Side-chain replacements in a nanobody directed at phospholipase A2

A surface of helices and loops that mixes small side chains with charged ones poses two chemical problems for a binder. Nonpolar patches must be covered closely, and any polar group that loses its water must find a new partner. The target here, a phospholipase A2 from Bifurcata, presented such a surface, with alanines and cysteines lying among aspartates and basic residues. The binder was a nanobody (VHH) of 114 residues.

Target sequence: MKIHWGLMVLLIYGVLKADGSLLEFGHMIRKLTGKTAFPYYTSYGCYCGLGGKGQPRDATDSCCFAHDCCYGKLKDCHTKTERYNYTIEGGNVTCGNGSQCETQICECDKTAAVCFRDNLDSYNKKYIFYPDTHCTEKTMPC

Starting nanobody sequence: QVQLVESGGGLVQAEGSLRLSCLVSGDINRLPLMGWYRQAPGKQREFVARIFFNDITHYADSVRGRFTISKDNSKKTLYLQMGSLQPEDTAVYYCRLLYNSDYWGQGTQVTVSS

Predicted structure:
Amino acid sequence: MKIHWGLMVLLIYGVLKADGSLLEFGHMIRKLTGKTAFPYYTSYGCYCGLGGKGQPRDATDSCCFAHDCCYGKLKDCHTKTERYNYTIEGGNVTCGNGSQCETQICECDKTAAVCFRDNLDSYNKKYIFYPDTHCTEKTMPC
Amino acid sequence: QVQLVESGGGLVQAEGSLRLSCLVSGDINRLPLMGWYRQAPGKQREFVARIFFNDITHYADSVRGRFTISKDNSKKTLYLQMGSLQPEDTAVYYCRLLYNSDYWGQGTQVTVSS
Repeated sequence: MKIHWGLMVLLIYGVLKADGSLLEFGHMIRKLTGKTAFPYYTSYGCYCGLGGKGQPRDATDSCCFAHDCCYGKLKDCHTKTERYNYTIEGGNVTCGNGSQCETQICECDKTAAVCFRDNLDSYNKKYIFYPDTHCTEKTMPC
Repeated sequence: QVQLVESGGGLVQAEGSLRLSCLVSGDINRLPLMGWYRQAPGKQREFVARIFFNDITHYADSVRGRFTISKDNSKKTLYLQMGSLQPEDTAVYYCRLLYNSDYWGQGTQVTVSS
């Protein structure tokens, strides 16, 4: 047997460690844009994905910057681990009932997913897997 | 939280100019992604222009070369300078700010007479 066992474990961990809000966010992204979150929005530009520095490359990257700032306003919430309820009907996202944190996290994710859809006209594949070493500008404040 | 108030609309003759303003108030220090949209009677709301916090701009083809979007972070104000106005530009113009939510203003009417 080849080393597929190690790859399977990593894929399972990736799925299992996908926090609830990240799963809901990924679903919104796919439904609104037709693109899967990985790889199209998890490593895009300077702000889409883990961390962020410099200036956003384009409109899509700016959506991610705004999303990072939105989560940053929720300091008393577990933005990556709290599950929330939502529905999508006809391309419209409605955040469901929940705690204040759950509702606010949902609104951050909804806003970003809508932003991605609205800016698909300028989405550029050259920013997928964008090296953070190219994000050299002074980091923008929120 | 954050509020958007448009001003500067009105009646103007064809080939004239107008400058729209959008004042941003509330808990925000820097103007992130902002833009202008418009809606003519019986039509869907359409994109006009957007400006990013790094000052890169985008324009709809119908307004490129005639309209200029700009902002002033110190005054928390977004502008749309509209030149060479035509009757087809008649619409309600909306300011949009995408930050921790999707904020819209109430709109300002622009009417271009021939």

All structures and effects were derived from computed models of the complex, and none was measured. Residues are numbered sequentially along each chain rather than by an antibody convention. Every replacement was made in the nanobody, and each mutant was compared with the parent sequence, meaning the best design up to that point. The starting nanobody could not be placed on the target with confidence.

1. P32F, in CDR1 of the binder, was predicted to favor binding by a large margin. With proline there had been no reliable model of the complex, whereas the phenylalanine lay against F65, A66 and C69 of a target helix. A broad ring can cover such a nonpolar patch and probably gave the loop an anchor, although removing proline may also have freed the backbone. This mutant became the parent sequence.

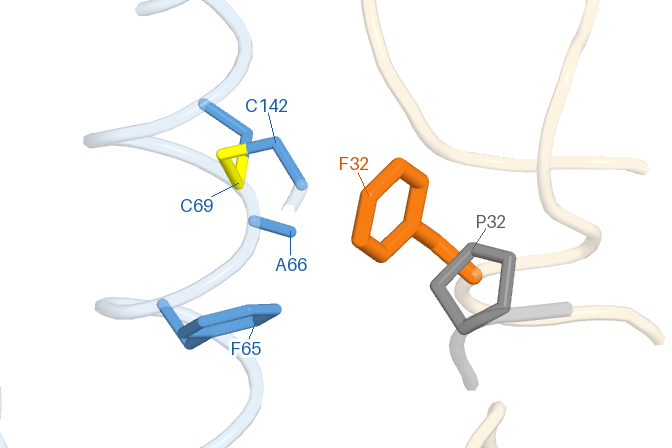
P32F beside target F65, A66, C69 and C142, with the old side chain in gray, the new one in orange and the target's residues in blue. The close-ups each come from a single predicted structure, whose polar contacts are dashed; only those that persist from model to model count as bonds in the text.

2. The result for R30E, also in CDR1, was that predicted binding deteriorated sharply. The arginine had formed a hydrogen bond to the backbone of target P141, and the mutant had no dependable placement. A proline within a chain offers only a carbonyl oxygen for such a bond, so its partner must be a donor. Glutamate presumably failed because its carboxylate could not fill that role. The parent sequence was kept.

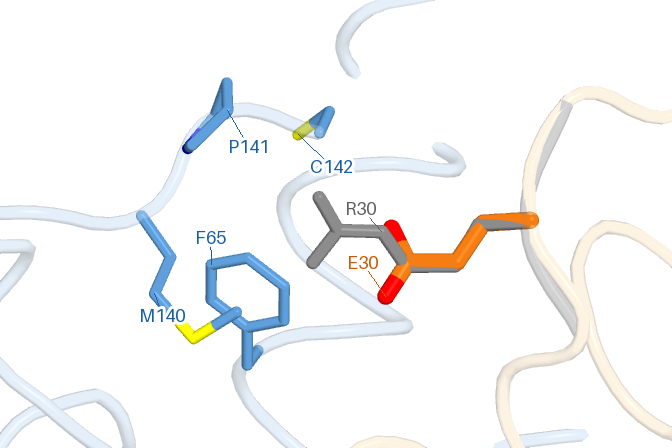
R30E, with the mutant laid onto the earlier design's pose, near target F65, M140, P141 and C142.

3. The predicted consequence of H58K, in CDR2, was strengthened binding. The histidine had been hydrogen-bonded to target N119, while the lysine formed a salt bridge with target D121. A long side chain with a dependable positive charge appeared to suit this acidic part of the surface better than a short, mostly neutral ring. H58K was carried forward alongside P32F.

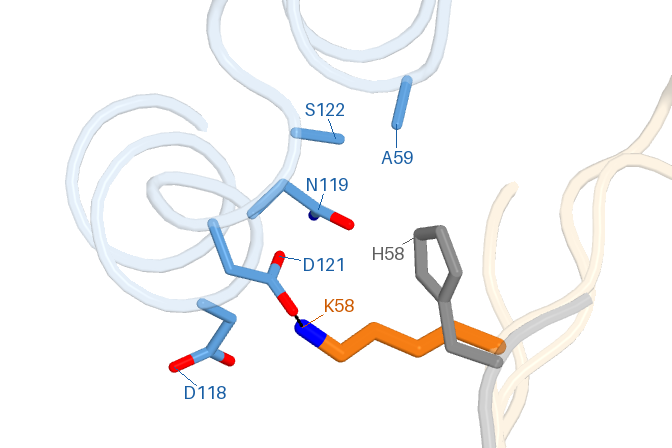
H58K with target D118, N119, D121 and S122.

4. As a variant of the parent sequence, I56S in CDR2 was a weaker binder in the model. The isoleucine had rested against target D58, but serine made no lasting contact. Binder N54 also lost its hydrogen bond to target S62, and binder L98 and Y99 came away from target V114 and C69, respectively. The branched side chain may have helped to steady this particular arrangement, and it was retained.

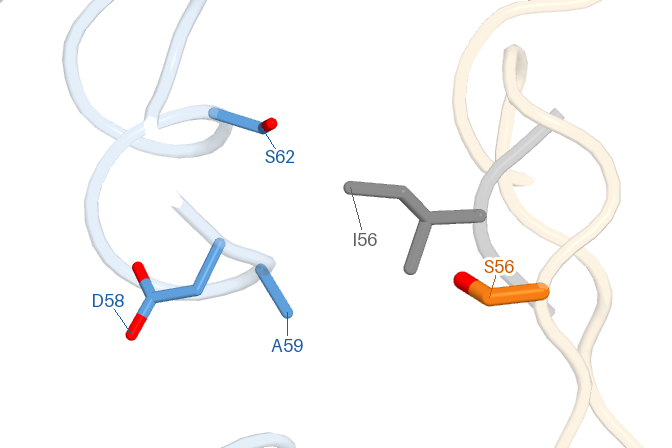
I56S with target D58, A59 and S62.

5. R50T, within CDR2, was predicted to disfavor binding strongly. The arginine had both lain against target D118 and donated a hydrogen bond to its backbone. With threonine, the nanobody could no longer be positioned confidently. The short, neutral side chain probably could not span the distance to this acidic region, and the mutant was set aside.

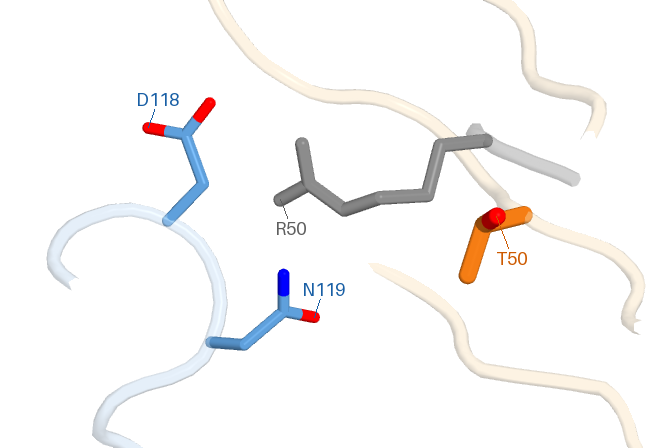
R50T with target D118 and N119.

6. For R50K, the finding was that computed binding deteriorated, though less than with threonine. Lysine kept the bond to the target D118 backbone and added one to target N119, but no longer packed against D118. Binder F53 gained target P56, while binder L33 lost target C115 and binder F52 lost target C63 and C115. Length and charge thus seemed to supply only part of what arginine offered, with its flat guanidinium group perhaps providing the rest. Arginine stayed.

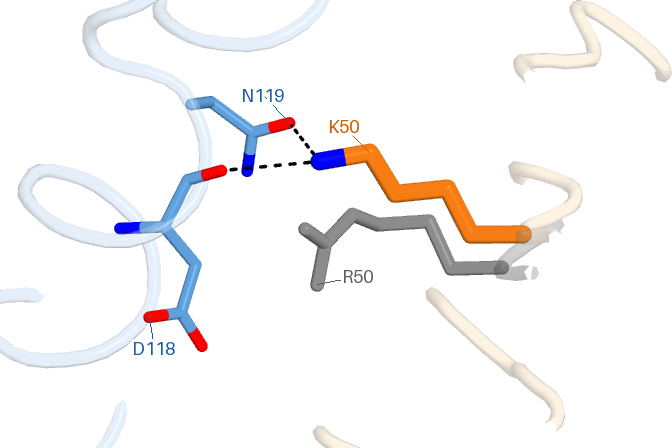
R50K with target D118 and N119.

7. The joint consequence of F52L and F53L in CDR2 and N100K in CDR3 was weakened binding in the prediction. Binder F52 had covered target A59, S62, C63, C115 and N119, of which leucine kept only A59. Binder F53 had covered target S62, F65 and M140, of which leucine kept only M140. The new lysine reached target C70 and K73, but brought two positive charges close together. The bonds from binder R30 and N54 to the target also disappeared. Reduced packing and repulsion were both plausible causes, but could not be separated, and none of the three replacements was adopted.

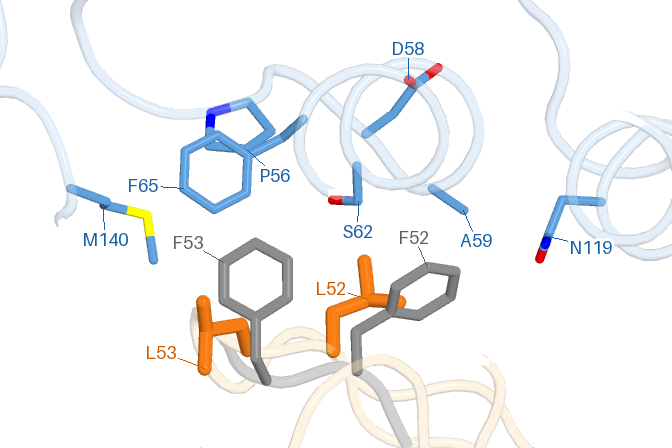
F52L and F53L with target P56, D58, A59, S62, F65, N119 and M140.

8. Relative to the parent sequence, Y99I in CDR3 was predicted to be a much weaker binder. The tyrosine had lain across target C69, C70 and K73, with a backbone hydrogen bond to target T111. Isoleucine merely grazed target A66, and binder F32, L33 and F52 each lost contact with a target cysteine. A compact, branched side chain apparently could not substitute for the reach and flat face of the ring. Tyrosine was retained.

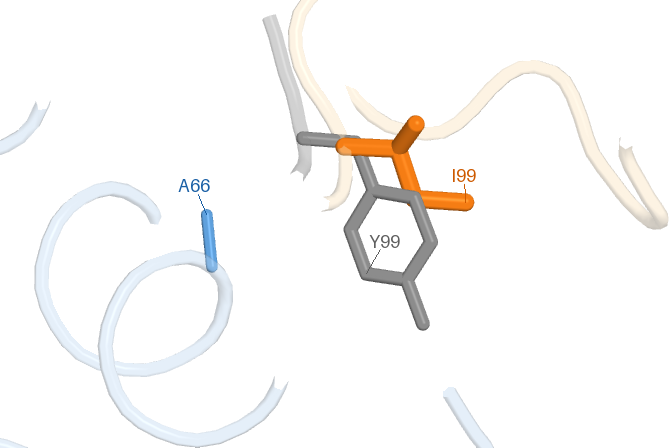
Y99I, with the old binder laid onto the new pose, beside target A66.

9. Together, L33F in CDR1 and R96K and Y99F in CDR3 heavily disfavored binding in the model. In the parent sequence, binder L33 had touched target C115, R96 had formed a salt bridge with target D118, and Y99 had covered target C69, C70 and K73. The mutant yielded no trustworthy complex. Added bulk, a shorter cation or the missing hydroxyl could each have contributed, so even these conservative-looking changes were not tolerated as a group. All three were discarded.

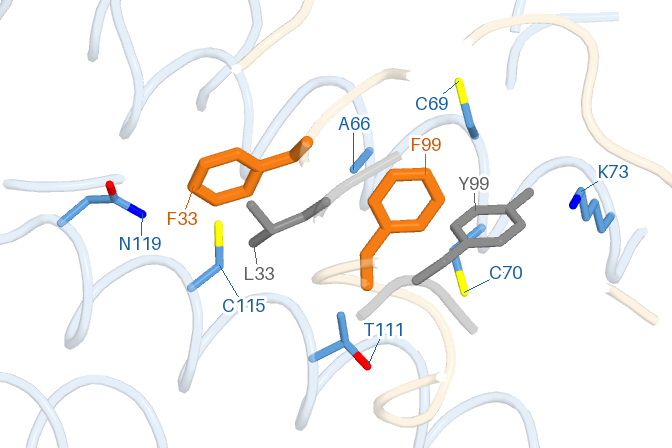
Y99F and L33F with target A66, C69, C70, K73, T111, C115 and N119.

10. The outcome for R30S was that expected binding deteriorated greatly. The hydrogen bond to the target P141 backbone vanished, and serine found no steady partner. Binder F32 exchanged target C69 for S62, and binder F52 left target C63 and C115. Since a neutral residue also fared badly, the earlier glutamate result was unlikely to reflect negative charge alone. The position seemed to need a donor with a long reach, and arginine remained.

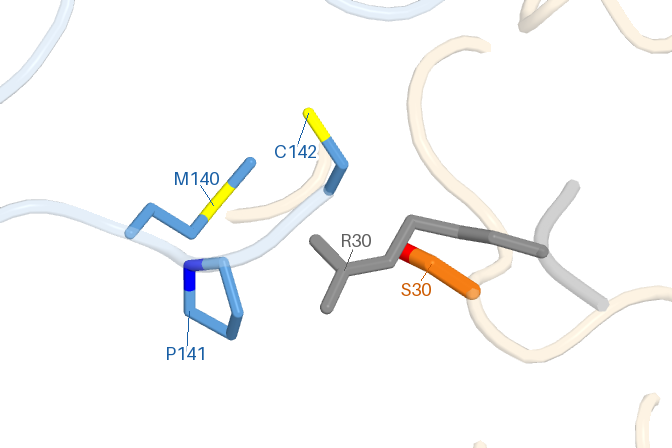
R30S with target M140, P141 and C142.

11. The modelled consequence of F52W was greatly weakened binding. Tryptophan still touched target A59, S62 and N119, but not C63 and C115, which phenylalanine had reached. Binder R30 and N54 lost their hydrogen bonds, and binder L33 lost target C115. The double ring was probably too bulky to settle in the same place and so displaced its neighbors. The parent sequence was unchanged.

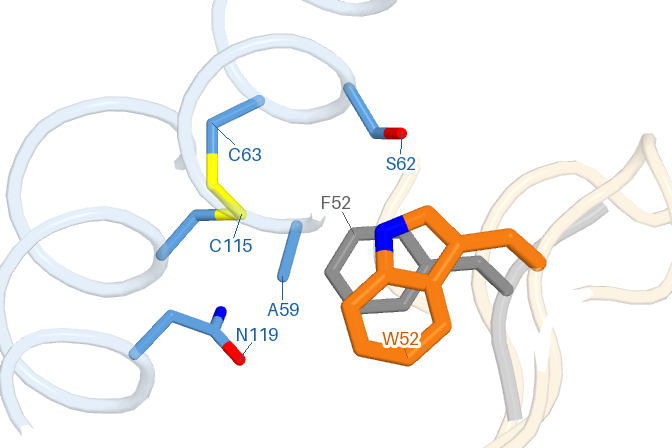
F52W with target A59, S62, C63, C115 and N119.

12. As a variant of the parent sequence, N100Q was a stronger binder according to the prediction. Asparagine had only brushed target C70, K73, E107 and T111, whereas glutamine packed against C70 and K73. Neighboring binder Y99 gave up target K73 and gained A66. The extra methylene group likely provided the necessary reach without the like charge that lysine had introduced here. N100Q joined the parent sequence.

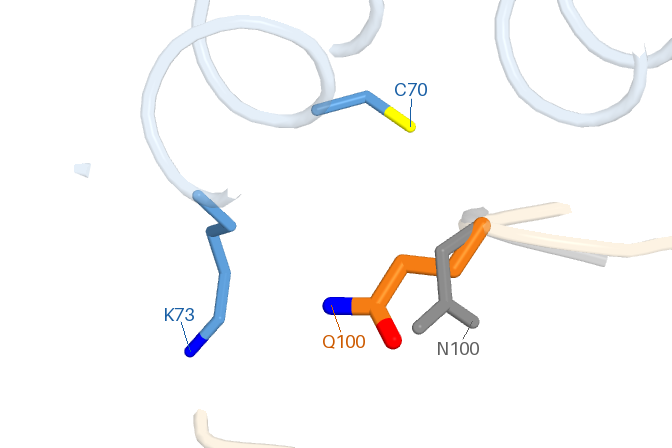
N100Q with target C70 and K73.

13. The combination of F52H, F53V and Y99L was computed to disfavor binding severely. The two phenylalanines had covered a stretch that included target A59, S62, F65, C115 and M140, and the tyrosine now lay on target A66, C69 and C70. No convincing placement survived. Exchanging three large rings for smaller or more polar groups probably removed too much nonpolar surface, although the share of each was unknown. The mutant was dropped.

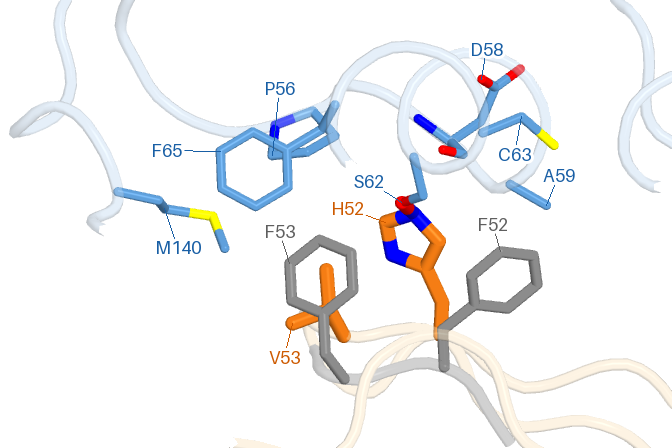
F52H and F53V with target P56, D58, A59, S62, C63, F65 and M140.

14. For I28T in CDR1, F52I in CDR2 and L98T in CDR3, the result was that predicted binding improved. Position 28 made no steady contact before or after. Isoleucine 52 touched only target D58 and A59, and threonine 98 kept target C115 but gave up T111 and V114. The nanobody shifted on the target, so that binder F32 left target A66, C69 and C142 for S62 and M140, and binder R50 packed against target N119. The contacts at the replaced positions did not explain the gain, which may have come from the new seating. All three were carried forward, with none individually credited.

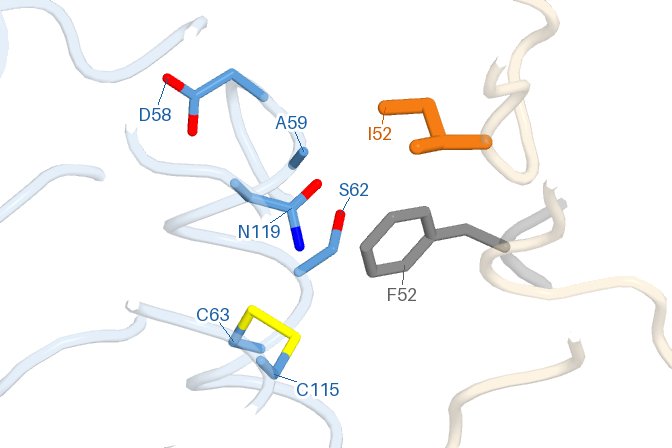
F52I with target D58, A59, S62, C63, C115 and N119.

15. The predicted consequence of I56T was preserved binding. By this stage the isoleucine only skimmed target R57, and threonine made no persistent contact. The difference from I56S may have arisen because the position now had little to lose, or because threonine kept a branched shape. With no clear gain, the parent sequence was kept.

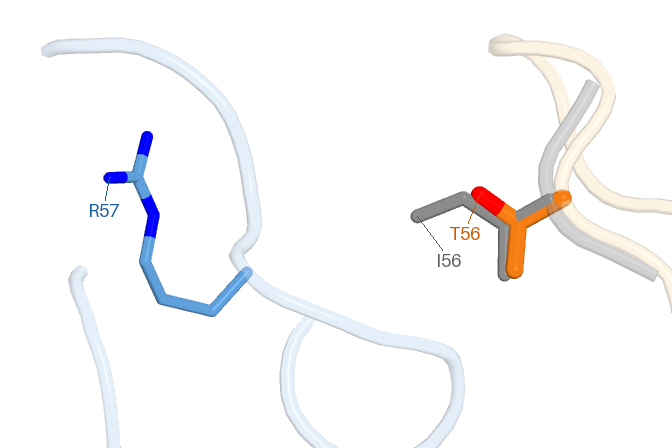
I56T beside target R57.

The best design overall was mutant 14, which carried I28T, P32F, F52I, H58K, L98T and N100Q. Its interface was modelled with confidence, and its predicted binding was far better than that of the starting nanobody.

Final nanobody sequence: QVQLVESGGGLVQAEGSLRLSCLVSGDTNRLFLMGWYRQAPGKQREFVARIIFNDITKYADSVRGRFTISKDNSKKTLYLQMGSLQPEDTAVYYCRLTYQSDYWGQGTQVTVSS

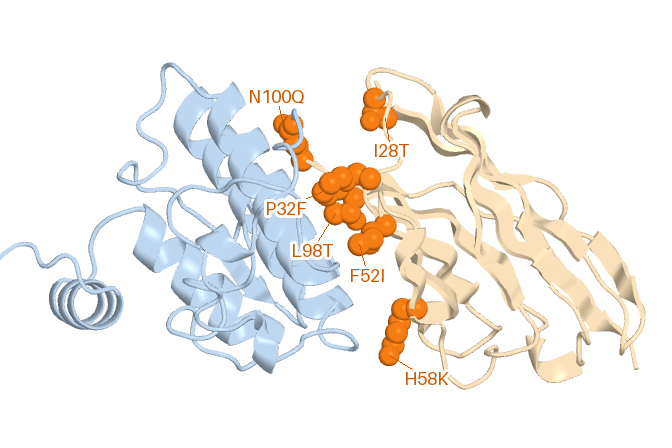
The whole final complex, with the target in pale blue, the binder in pale orange and the side chains that differ from the start as orange spheres.

For this target, the predictions favored a nonpolar center bordered by long polar side chains. In the final model, the aromatic rings of binder F32 and Y99 met the helix around target F65, while binder F53 covered target Q55, P56 and M140. Binder I52 and T98 made smaller contacts, with target D58 and A59 and with C115, respectively. The acidic edge favored cations: binder R96 formed a salt bridge with target D118, R50 formed one with target D121, and K58 lay against that same aspartate. At the other margins, arginine was preferred at binder position 30 for the backbone of target P141, and neutral glutamine at position 100, where it hydrogen-bonded to target K73. The predictions argued against replacing R30 or R50 with shorter residues, putting isoleucine in place of Y99, enlarging position 52 to tryptophan, or removing several aromatic rings at once. A positive charge beside target K73 also appeared best avoided, although it was tested only together with other replacements.